Side chains at the interface of a nanobody and a four-helix bundle

The target was a four-helix bundle protein from Lactobacillales: MPIYPSKRNWLGSYRSAFNDFKPRLANIRLRIDDLAHQVNINKENPSYRCEPLREILGNHKMTLTKSLNYFEALSRNATEEVKITEEYRECLEFIRGIQLYLERVGLLSRIVNQMIESK

The starting binder was a 125-residue nanobody: EVQLVESGGRLVRTGGSLRLSCAASGYIFELYNMGWFRQAPGKEREVVAAISGSGRYTWYADSVKGRFTISRDNAKNTVYLQMNSLKPEDTAVYYCARLPFREFSGITASDVKYWGQGTQVTVSS

A model of the two together, with the target as the first chain:
């Protein structure tokens, strides 16, 4: 019979992680949005230097992956008492948001690689 | 410039089906989440469905879940809304939108910068 954290301990872990990751993820969102815009307007510009974007996107991917792994593990360790809480619902929405950020980083990375290779 | 052009809206009977299309241009289509909104007379414009850039993730308003399907074809720069089991309350102008980069739940019309012109769907009794 598996042992899961109490509702109080789960909520404490969730709030600690959310407060730690939320501002970092918000900054990544803004940077990804700006990078997507710059790639959009420069996709046909042979002078646009896209090589530095590989490392930047890789760093965002790493942070997003660590965050996703943590919150997914947290959601798996939730008892039925936790699952009826607003915090659990918020956690699931946060996981979906991180997944969307990771998809966009992957799409941007592929486009950046194509732009580099076409030069 | 970003351009979104909806098509496919028409009069259909209750229980019928209809497929809307939205042709996109002026940007790298696959980089952006897309959505469908609708606005009935005298009501606020509301999100109906959303789809991620790759098409992997979708979201639906509760009022249409199980009846509507959003999809996209990135080779054709087109997003679709398949509407089944239509009801009179689905009557509205349907708008294609390029969505901001954020979670799908909680998206409102005020979050959207880029709209199509809309296509009228009318569901008769």
């Amino acid at each position: 019979m598996p042992i899961y954290p109490s509702k109080r301990n789960w909520l404490g872990s969730y709030r600690s992680a959310f407060n730690d990751f939320k501002p970092r993820l918000a900054n990544i969102r803004l940077r990804i949005d700006d990078l997507a815009h710059q790639v959009n307007i420069n996709k046909e510009n042979p002078s646009y230097r896209c090589e530095p974007l590989r490392e930047i996107l890789g760093n965002h991917k790493m942070t997003l992956t660590k965050s996703l792994n943590y919150f997914e593990a947290l959601s798996r360790n939730a008892t039925e008492e936790v699952k009826i809480t607003e915090e659990y619902r918020e956690c699931l929405e946060f996981i979906r948001g991180i997944q969307l950020y990771l998809e966009r980083v992957g799409l941007l990375s592929r486009i950046v690689n194509q732009m580099i290779e076409s030069k | 410039e970003v351009q979104l052009v909806e098509s496919g809206g028409r009069l259909v009977r209750t229980g019928g089906s209809l497929r809307l299309s939205c042709a996109a241009s002026g940007y790298i289509f696959e980089l952006y989440n897309m959505g469908w909104f609708r606005q009935a007379p005298g009501k606020e414009r509301e999100v109906v469905a959303a789809i991620s850039g790759s098409g992997r993730y979708t979201w639906y308003a509760d009022s249409v879940k199980g009846r509507f399907t959003i999809s996209r074809d990135n080779a054709k720069n087109t997003v679709y809304l398949q509407m089944n089991s239509l009801k009179p309350e689905d009557t509205a102008v349907y708008y294609c939108a390029r969505l901001p980069f954020r979670e799908f739940s909680g998206i409102t019309a005020s979050d959207v910068k880029y709209w199509g012109q809309g296509t009228q769907v009318t569901v008769s009794s």

The site spanned two helical stretches of the target, roughly Arg29 to Lys43 and Arg96 to Ile111. Of the nanobody's three binding loops, CDR1 lay against target Asn40, Arg104 and Ile111, CDR2 surrounded target Glu103, and CDR3 reached target Arg29, Leu100 and Tyr101. All structures and binding effects described here were computed, and none was measured.

Numbering is sequential along each chain and follows no antibody scheme. Substitutions were always made in the binder, starting from the parent sequence, meaning the best design so far.

The first variant was Leu31Val/Gly53Arg/Phe101Trp. Leu31 had packed against target Leu107, Leu108 and Ile111, the Gly53 backbone had hydrogen-bonded to target Glu103, and Phe101 had nestled among target Arg29, Ile32, Leu100, Tyr101 and Arg104. Predicted affinity decreased sharply. No reliable binding geometry emerged, so crowding by the larger side chains was only a possibility.

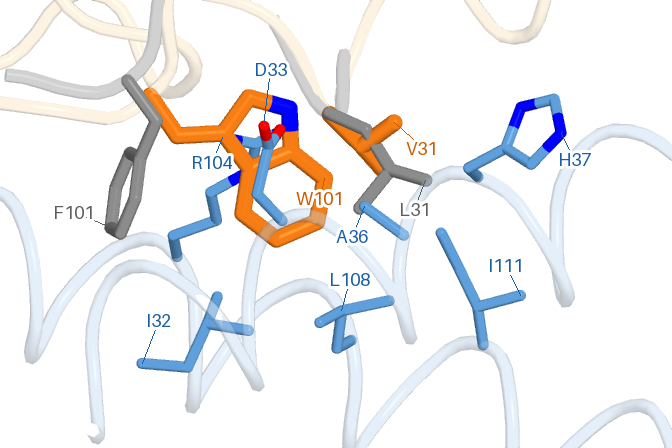
Phe101Trp and Leu31Val are overlaid on the parent pose near target Ile32, Arg104 and Ile111, with old side chains gray, new ones orange and target residues blue. In every panel, a dashed line is a polar contact in that particular model; a bond that most other predictions lack is treated as absent in the text.

In Ser52Val/Ser54Gly/Arg56Tyr, both serines had hydrogen-bonded to target Glu103, which Arg56 only grazed. The combination was computed to be strongly unfavorable. The binder could not be placed with confidence, and removing both hydroxyls may have left the carboxylate short of partners.

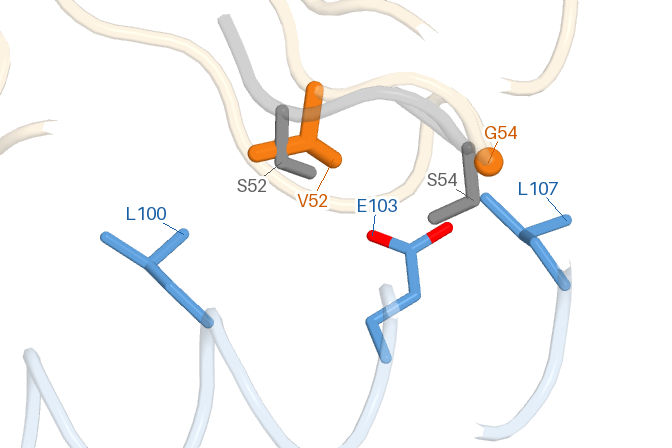
Ser54Gly and Ser52Val are shown beside target Leu100, Glu103 and Leu107.

Ser52Arg/Tyr57Glu/Phe101Glu replaced one of those serines, the packed Phe101, and a tyrosine resting on target Gln99, Leu100 and Glu103. Predicted affinity decreased. Glu57 and the binder's own Glu103 formed salt bridges with target Arg96, but Arg52 brought a like charge near that arginine, and the backbone at 53 and 54 released target Glu103. The new ion pairs apparently did not repay the lost hydrogen bonds and aromatic packing.

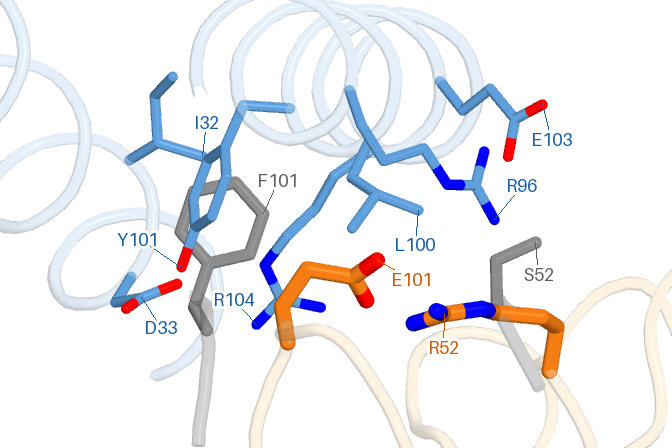
Phe101Glu and Ser52Arg appear with target Arg96, Leu100, Tyr101 and Arg104.

Arg102Phe/Glu103Phe/Ser105Ala changed CDR3 residues that had only brushed the target, around its Tyr101 and Glu93. This variant was computed to be unfavorable. Phe102 packed against target Arg29 and Tyr101, but Phe101 lost its packing on that arginine and Phe103 found no steady partner, perhaps leaving a hydrophobic ring exposed.

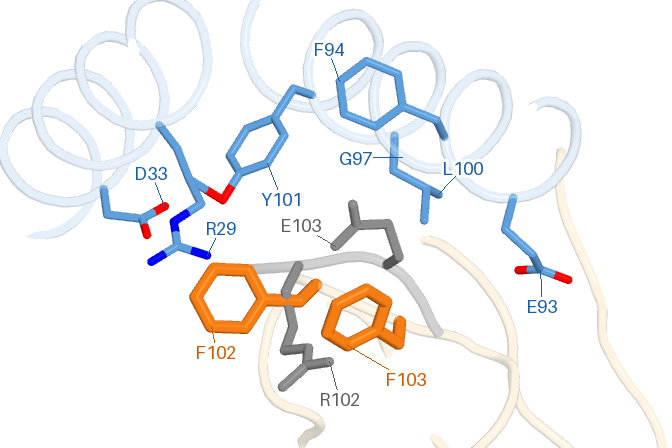
Arg102Phe and Glu103Phe are drawn with target Arg29, Gly97 and Tyr101.

Ile28His/Gly53Glu/Phe101Glu revisited positions 53 and 101 and replaced an isoleucine lying against target Val39, Asn40 and Lys43. A large decrease in predicted affinity followed. There was no dependable model, although an acid at 53 would plausibly repel target Glu103.

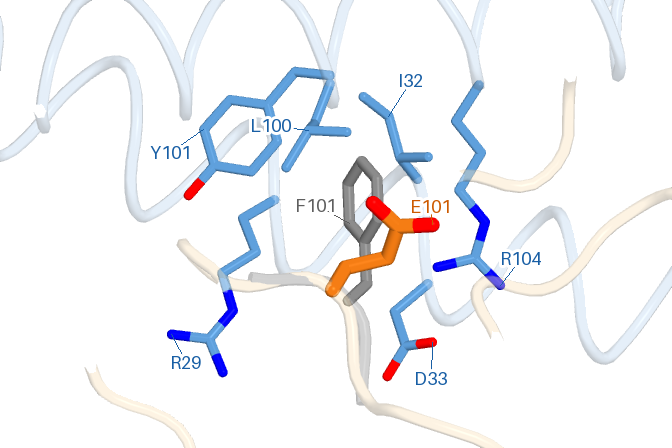
Phe101Glu is overlaid on the parent pose near target Arg29, Asp33 and Arg104.

Phe101Asp changed only the ring that had bridged the two target stretches. Predicted affinity decreased greatly. The aspartate gained a salt bridge with target Arg104, but gave up packing on target Arg29, Ile32 and Leu100 and sat close to target Asp33. Lost nonpolar contact and charge repulsion probably outweighed the ion pair.

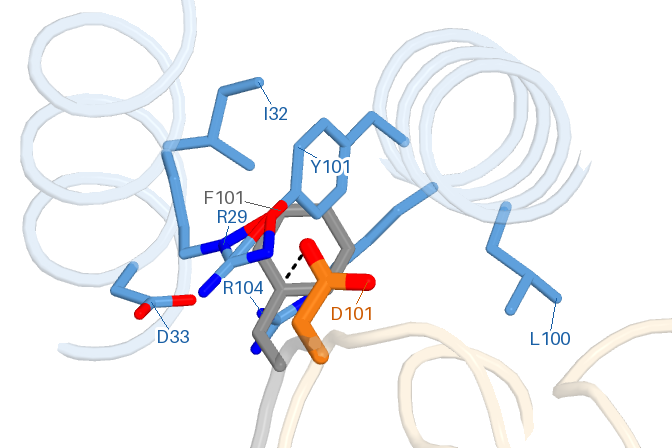
Phe101Asp is shown among target Ile32, Asp33, Leu100 and Arg104.

Ser54Gly trimmed a residue that had held target Glu103 through both hydroxyl and backbone. Predicted affinity increased, and this variant became the parent sequence. Gly54 kept the backbone bond, Arg56 added another to the same glutamate, and binder Glu103 paired with target Arg29, although Phe101 stopped packing there. Glycine's flexibility may have helped the loop wrap around the carboxylate. In hindsight, Ser52Val or Arg56Tyr probably caused the decrease when they accompanied it.

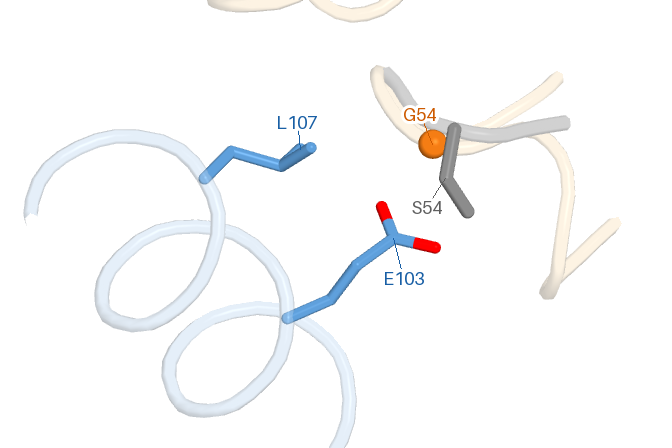
Ser54Gly appears beside target Glu103 and Leu107.

In Tyr27His/Tyr57Thr/Arg102Tyr, Tyr57 had covered target Arg96, Gln99, Leu100 and Glu103, while the other two residues made glancing contacts. The set was computed to be highly unfavorable. Its pose was uncertain, but a small threonine would be unlikely to cover the same surface as a ring.

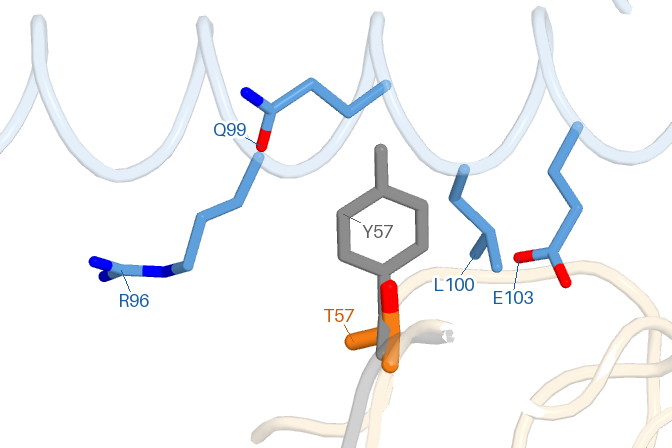
Tyr57Thr is drawn with target Arg96, Gln99, Leu100 and Glu103.

Tyr57Phe removed just the hydroxyl from that ring. Predicted affinity was essentially unchanged, and the parent sequence was retained. Phe57 still lay on target Gln99, Leu100 and Glu103, with some contacts gained and others lost elsewhere, suggesting that the hydroxyl was dispensable.

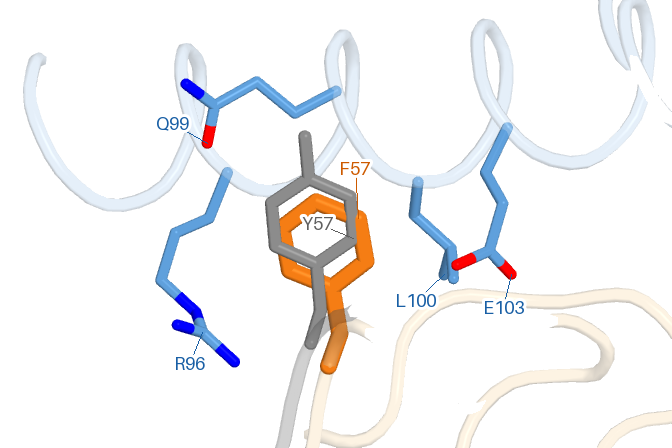
Tyr57Phe is shown against target Arg96, Gln99, Leu100 and Glu103.

Glu30Asn/Gly54Ser/Glu103Gly restored the serine and replaced two glutamates that had formed salt bridges with target Arg110 and Arg29, respectively. Predicted affinity decreased steeply. Both bridges vanished, and although Ser54 hydrogen-bonded to target Glu103, the backbone bonds from 54 and 56 were lost. Any of these losses could have contributed.

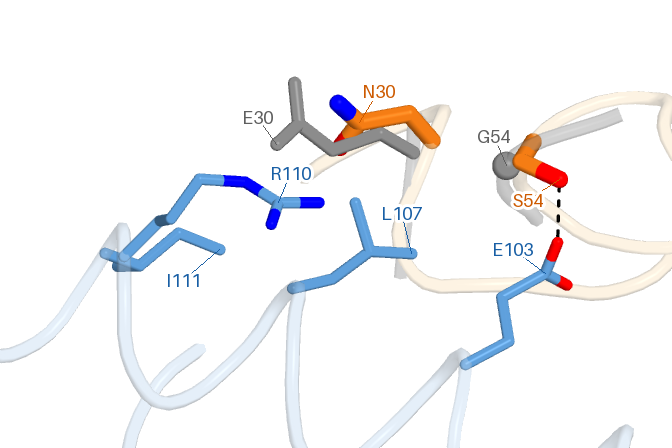
Gly54Ser and Glu30Asn appear with target Glu103, Leu107 and Arg110.

Ser52Val/Gly54Lys/Tyr57Leu altered three residues that had all contacted target Glu103. It was computed to be very unfavorable. No trustworthy complex was obtained, possibly because CDR2 lost a hydroxyl, a flexible glycine and a flat ring at once.

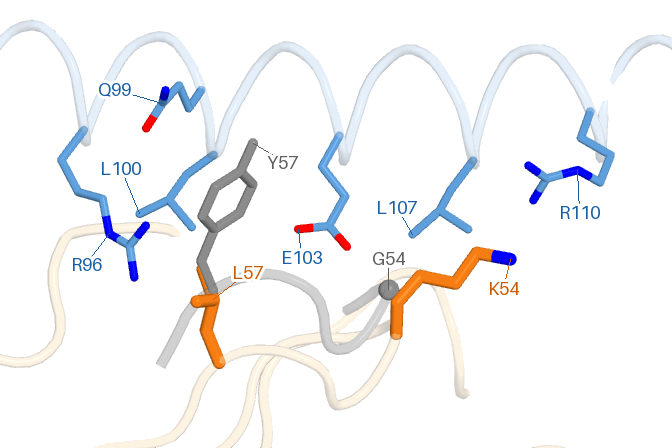
Tyr57Leu and Gly54Lys are drawn near target Leu100, Glu103 and Arg110.

Asn33Phe/Tyr57Phe/Arg102Trp/Asp111Glu combined the ring change at 57 with substitutions at Arg102, which had skimmed target Leu100 and Tyr101, and at two positions without steady contacts. Predicted affinity increased, and all four entered the parent sequence. Phe33 packed against target Leu100, Tyr101 and Arg104, Trp102 met the same leucine, and Glu111 made no stable contact. Meanwhile Phe101 ceased packing on target Arg104, and binder Glu103 lost its salt bridge. Burial of the nonpolar patch by the new rings was a plausible cause, though neither was tested alone.

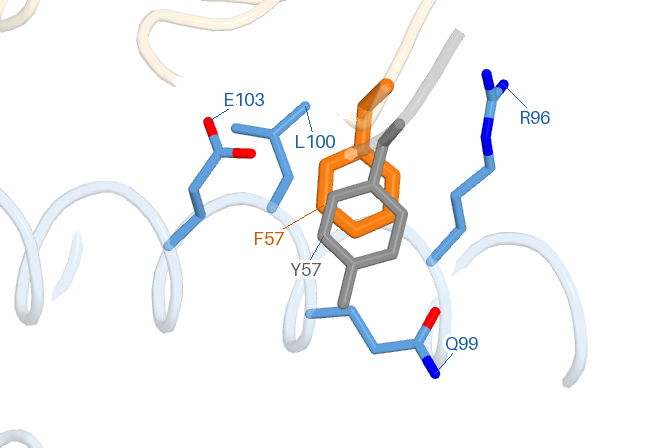
Tyr57Phe appears beside target Arg96, Gln99, Leu100 and Glu103.

In Tyr27Ser/Tyr32His/Phe33Ile, Tyr27 had been peripheral, Tyr32 had hydrogen-bonded to target His37 and Asn40, and Phe33 had covered that patch. The decrease in predicted affinity was large. The shorter side chains may have failed to reach their partners, but no reliable structure was available to check.

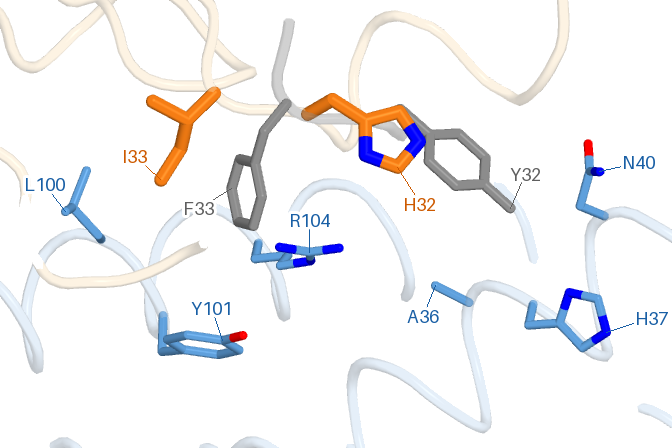
Phe33Ile and Tyr32His are shown with target His37, Asn40, Tyr101 and Arg104.

Glu30Ile/Glu103Gly/Thr108Ser replaced a glutamate that by then only packed on target Ile111, along with two residues lacking steady contacts. It was computed to be favorable and became the parent sequence. Ile30 lay against the same isoleucine, so the contacts did not explain the gain, though a nonpolar neighbor may have suited it better. Unlike the earlier occasion when both glutamates were replaced, neither had a salt bridge to lose.

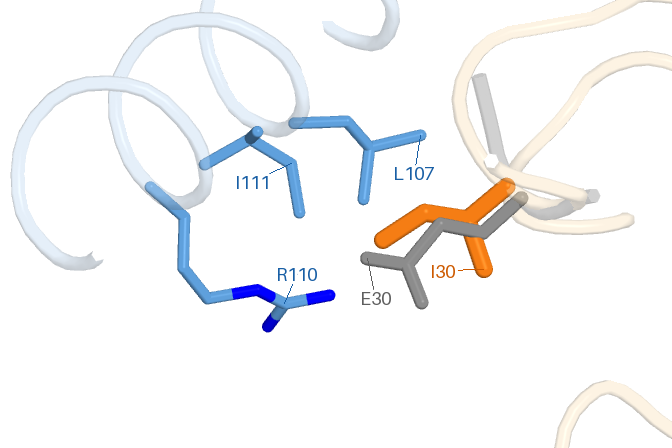
Glu30Ile is drawn near target Leu107, Arg110 and Ile111.

In Gly53Leu/Phe57Ile/Arg98Gly/Phe101Met, the first two residues had engaged target Glu103, while Arg98 and, by this stage, Phe101 touched the target only lightly. Predicted affinity decreased markedly. The binding mode was unresolved, and added bulk at 53 or loss of the ring at 57 may have disrupted CDR2.

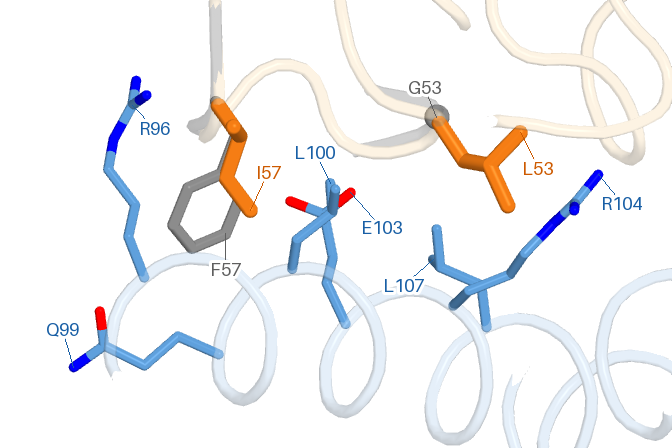
Phe57Ile and Gly53Leu are overlaid on the parent pose near target Arg96, Leu100 and Glu103.

Ser52Asn/Phe57Val/Pro100Ser/Phe101Arg replaced two partners of target Glu103 and two residues that had grazed target Asp33 and Arg104. This set was computed to be strongly unfavorable. No convincing pose resulted, so the cause stayed open, although every variant lacking Ser52 or an aromatic residue at 57 had lower predicted affinity.

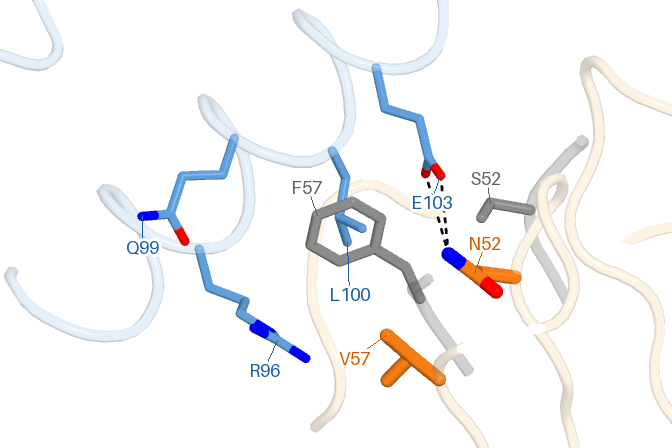
Phe57Val and Ser52Asn appear with target Arg96, Gln99, Leu100 and Glu103.

The best design carried Glu30Ile/Asn33Phe/Ser54Gly/Tyr57Phe/Arg102Trp/Glu103Gly/Thr108Ser/Asp111Glu, and its predicted affinity was far above that of the start. Its interface was modelled with confidence, and its sequence was: EVQLVESGGRLVRTGGSLRLSCAASGYIFILYFMGWFRQAPGKEREVVAAISGGGRFTWYADSVKGRFTISRDNAKNTVYLQMNSLKPEDTAVYYCARLPFWGFSGISASEVKYWGQGTQVTVSS

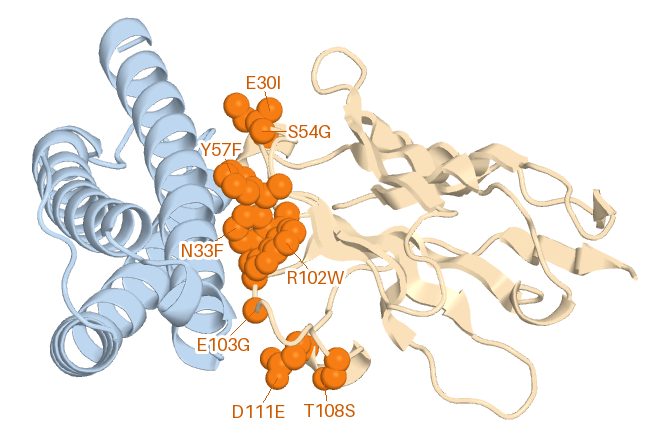
The whole complex shows the target in pale blue and the binder in pale orange, with side chains that differ from the start as orange spheres.

Overall, the predictions favored a compact CDR2 that held target Glu103 through Ser52 and the backbone of Gly53, Gly54 and Arg56. They favored aromatic rings around target Leu100, with phenylalanine or tyrosine at binder position 57 and, on evidence from combined substitutions, Phe33 and Trp102. In CDR1, the best model placed nonpolar Ile28, Ile30 and Leu31 against target Ile111, with Tyr32 hydrogen-bonding to target His37 and Asn40. The predictions disfavored an acid at binder position 101, near target Asp33. Bulky residues at 53 or 54, replacement of Ser52 and nonaromatic residues at 57 were also disfavored, although these were only ever tried alongside other substitutions.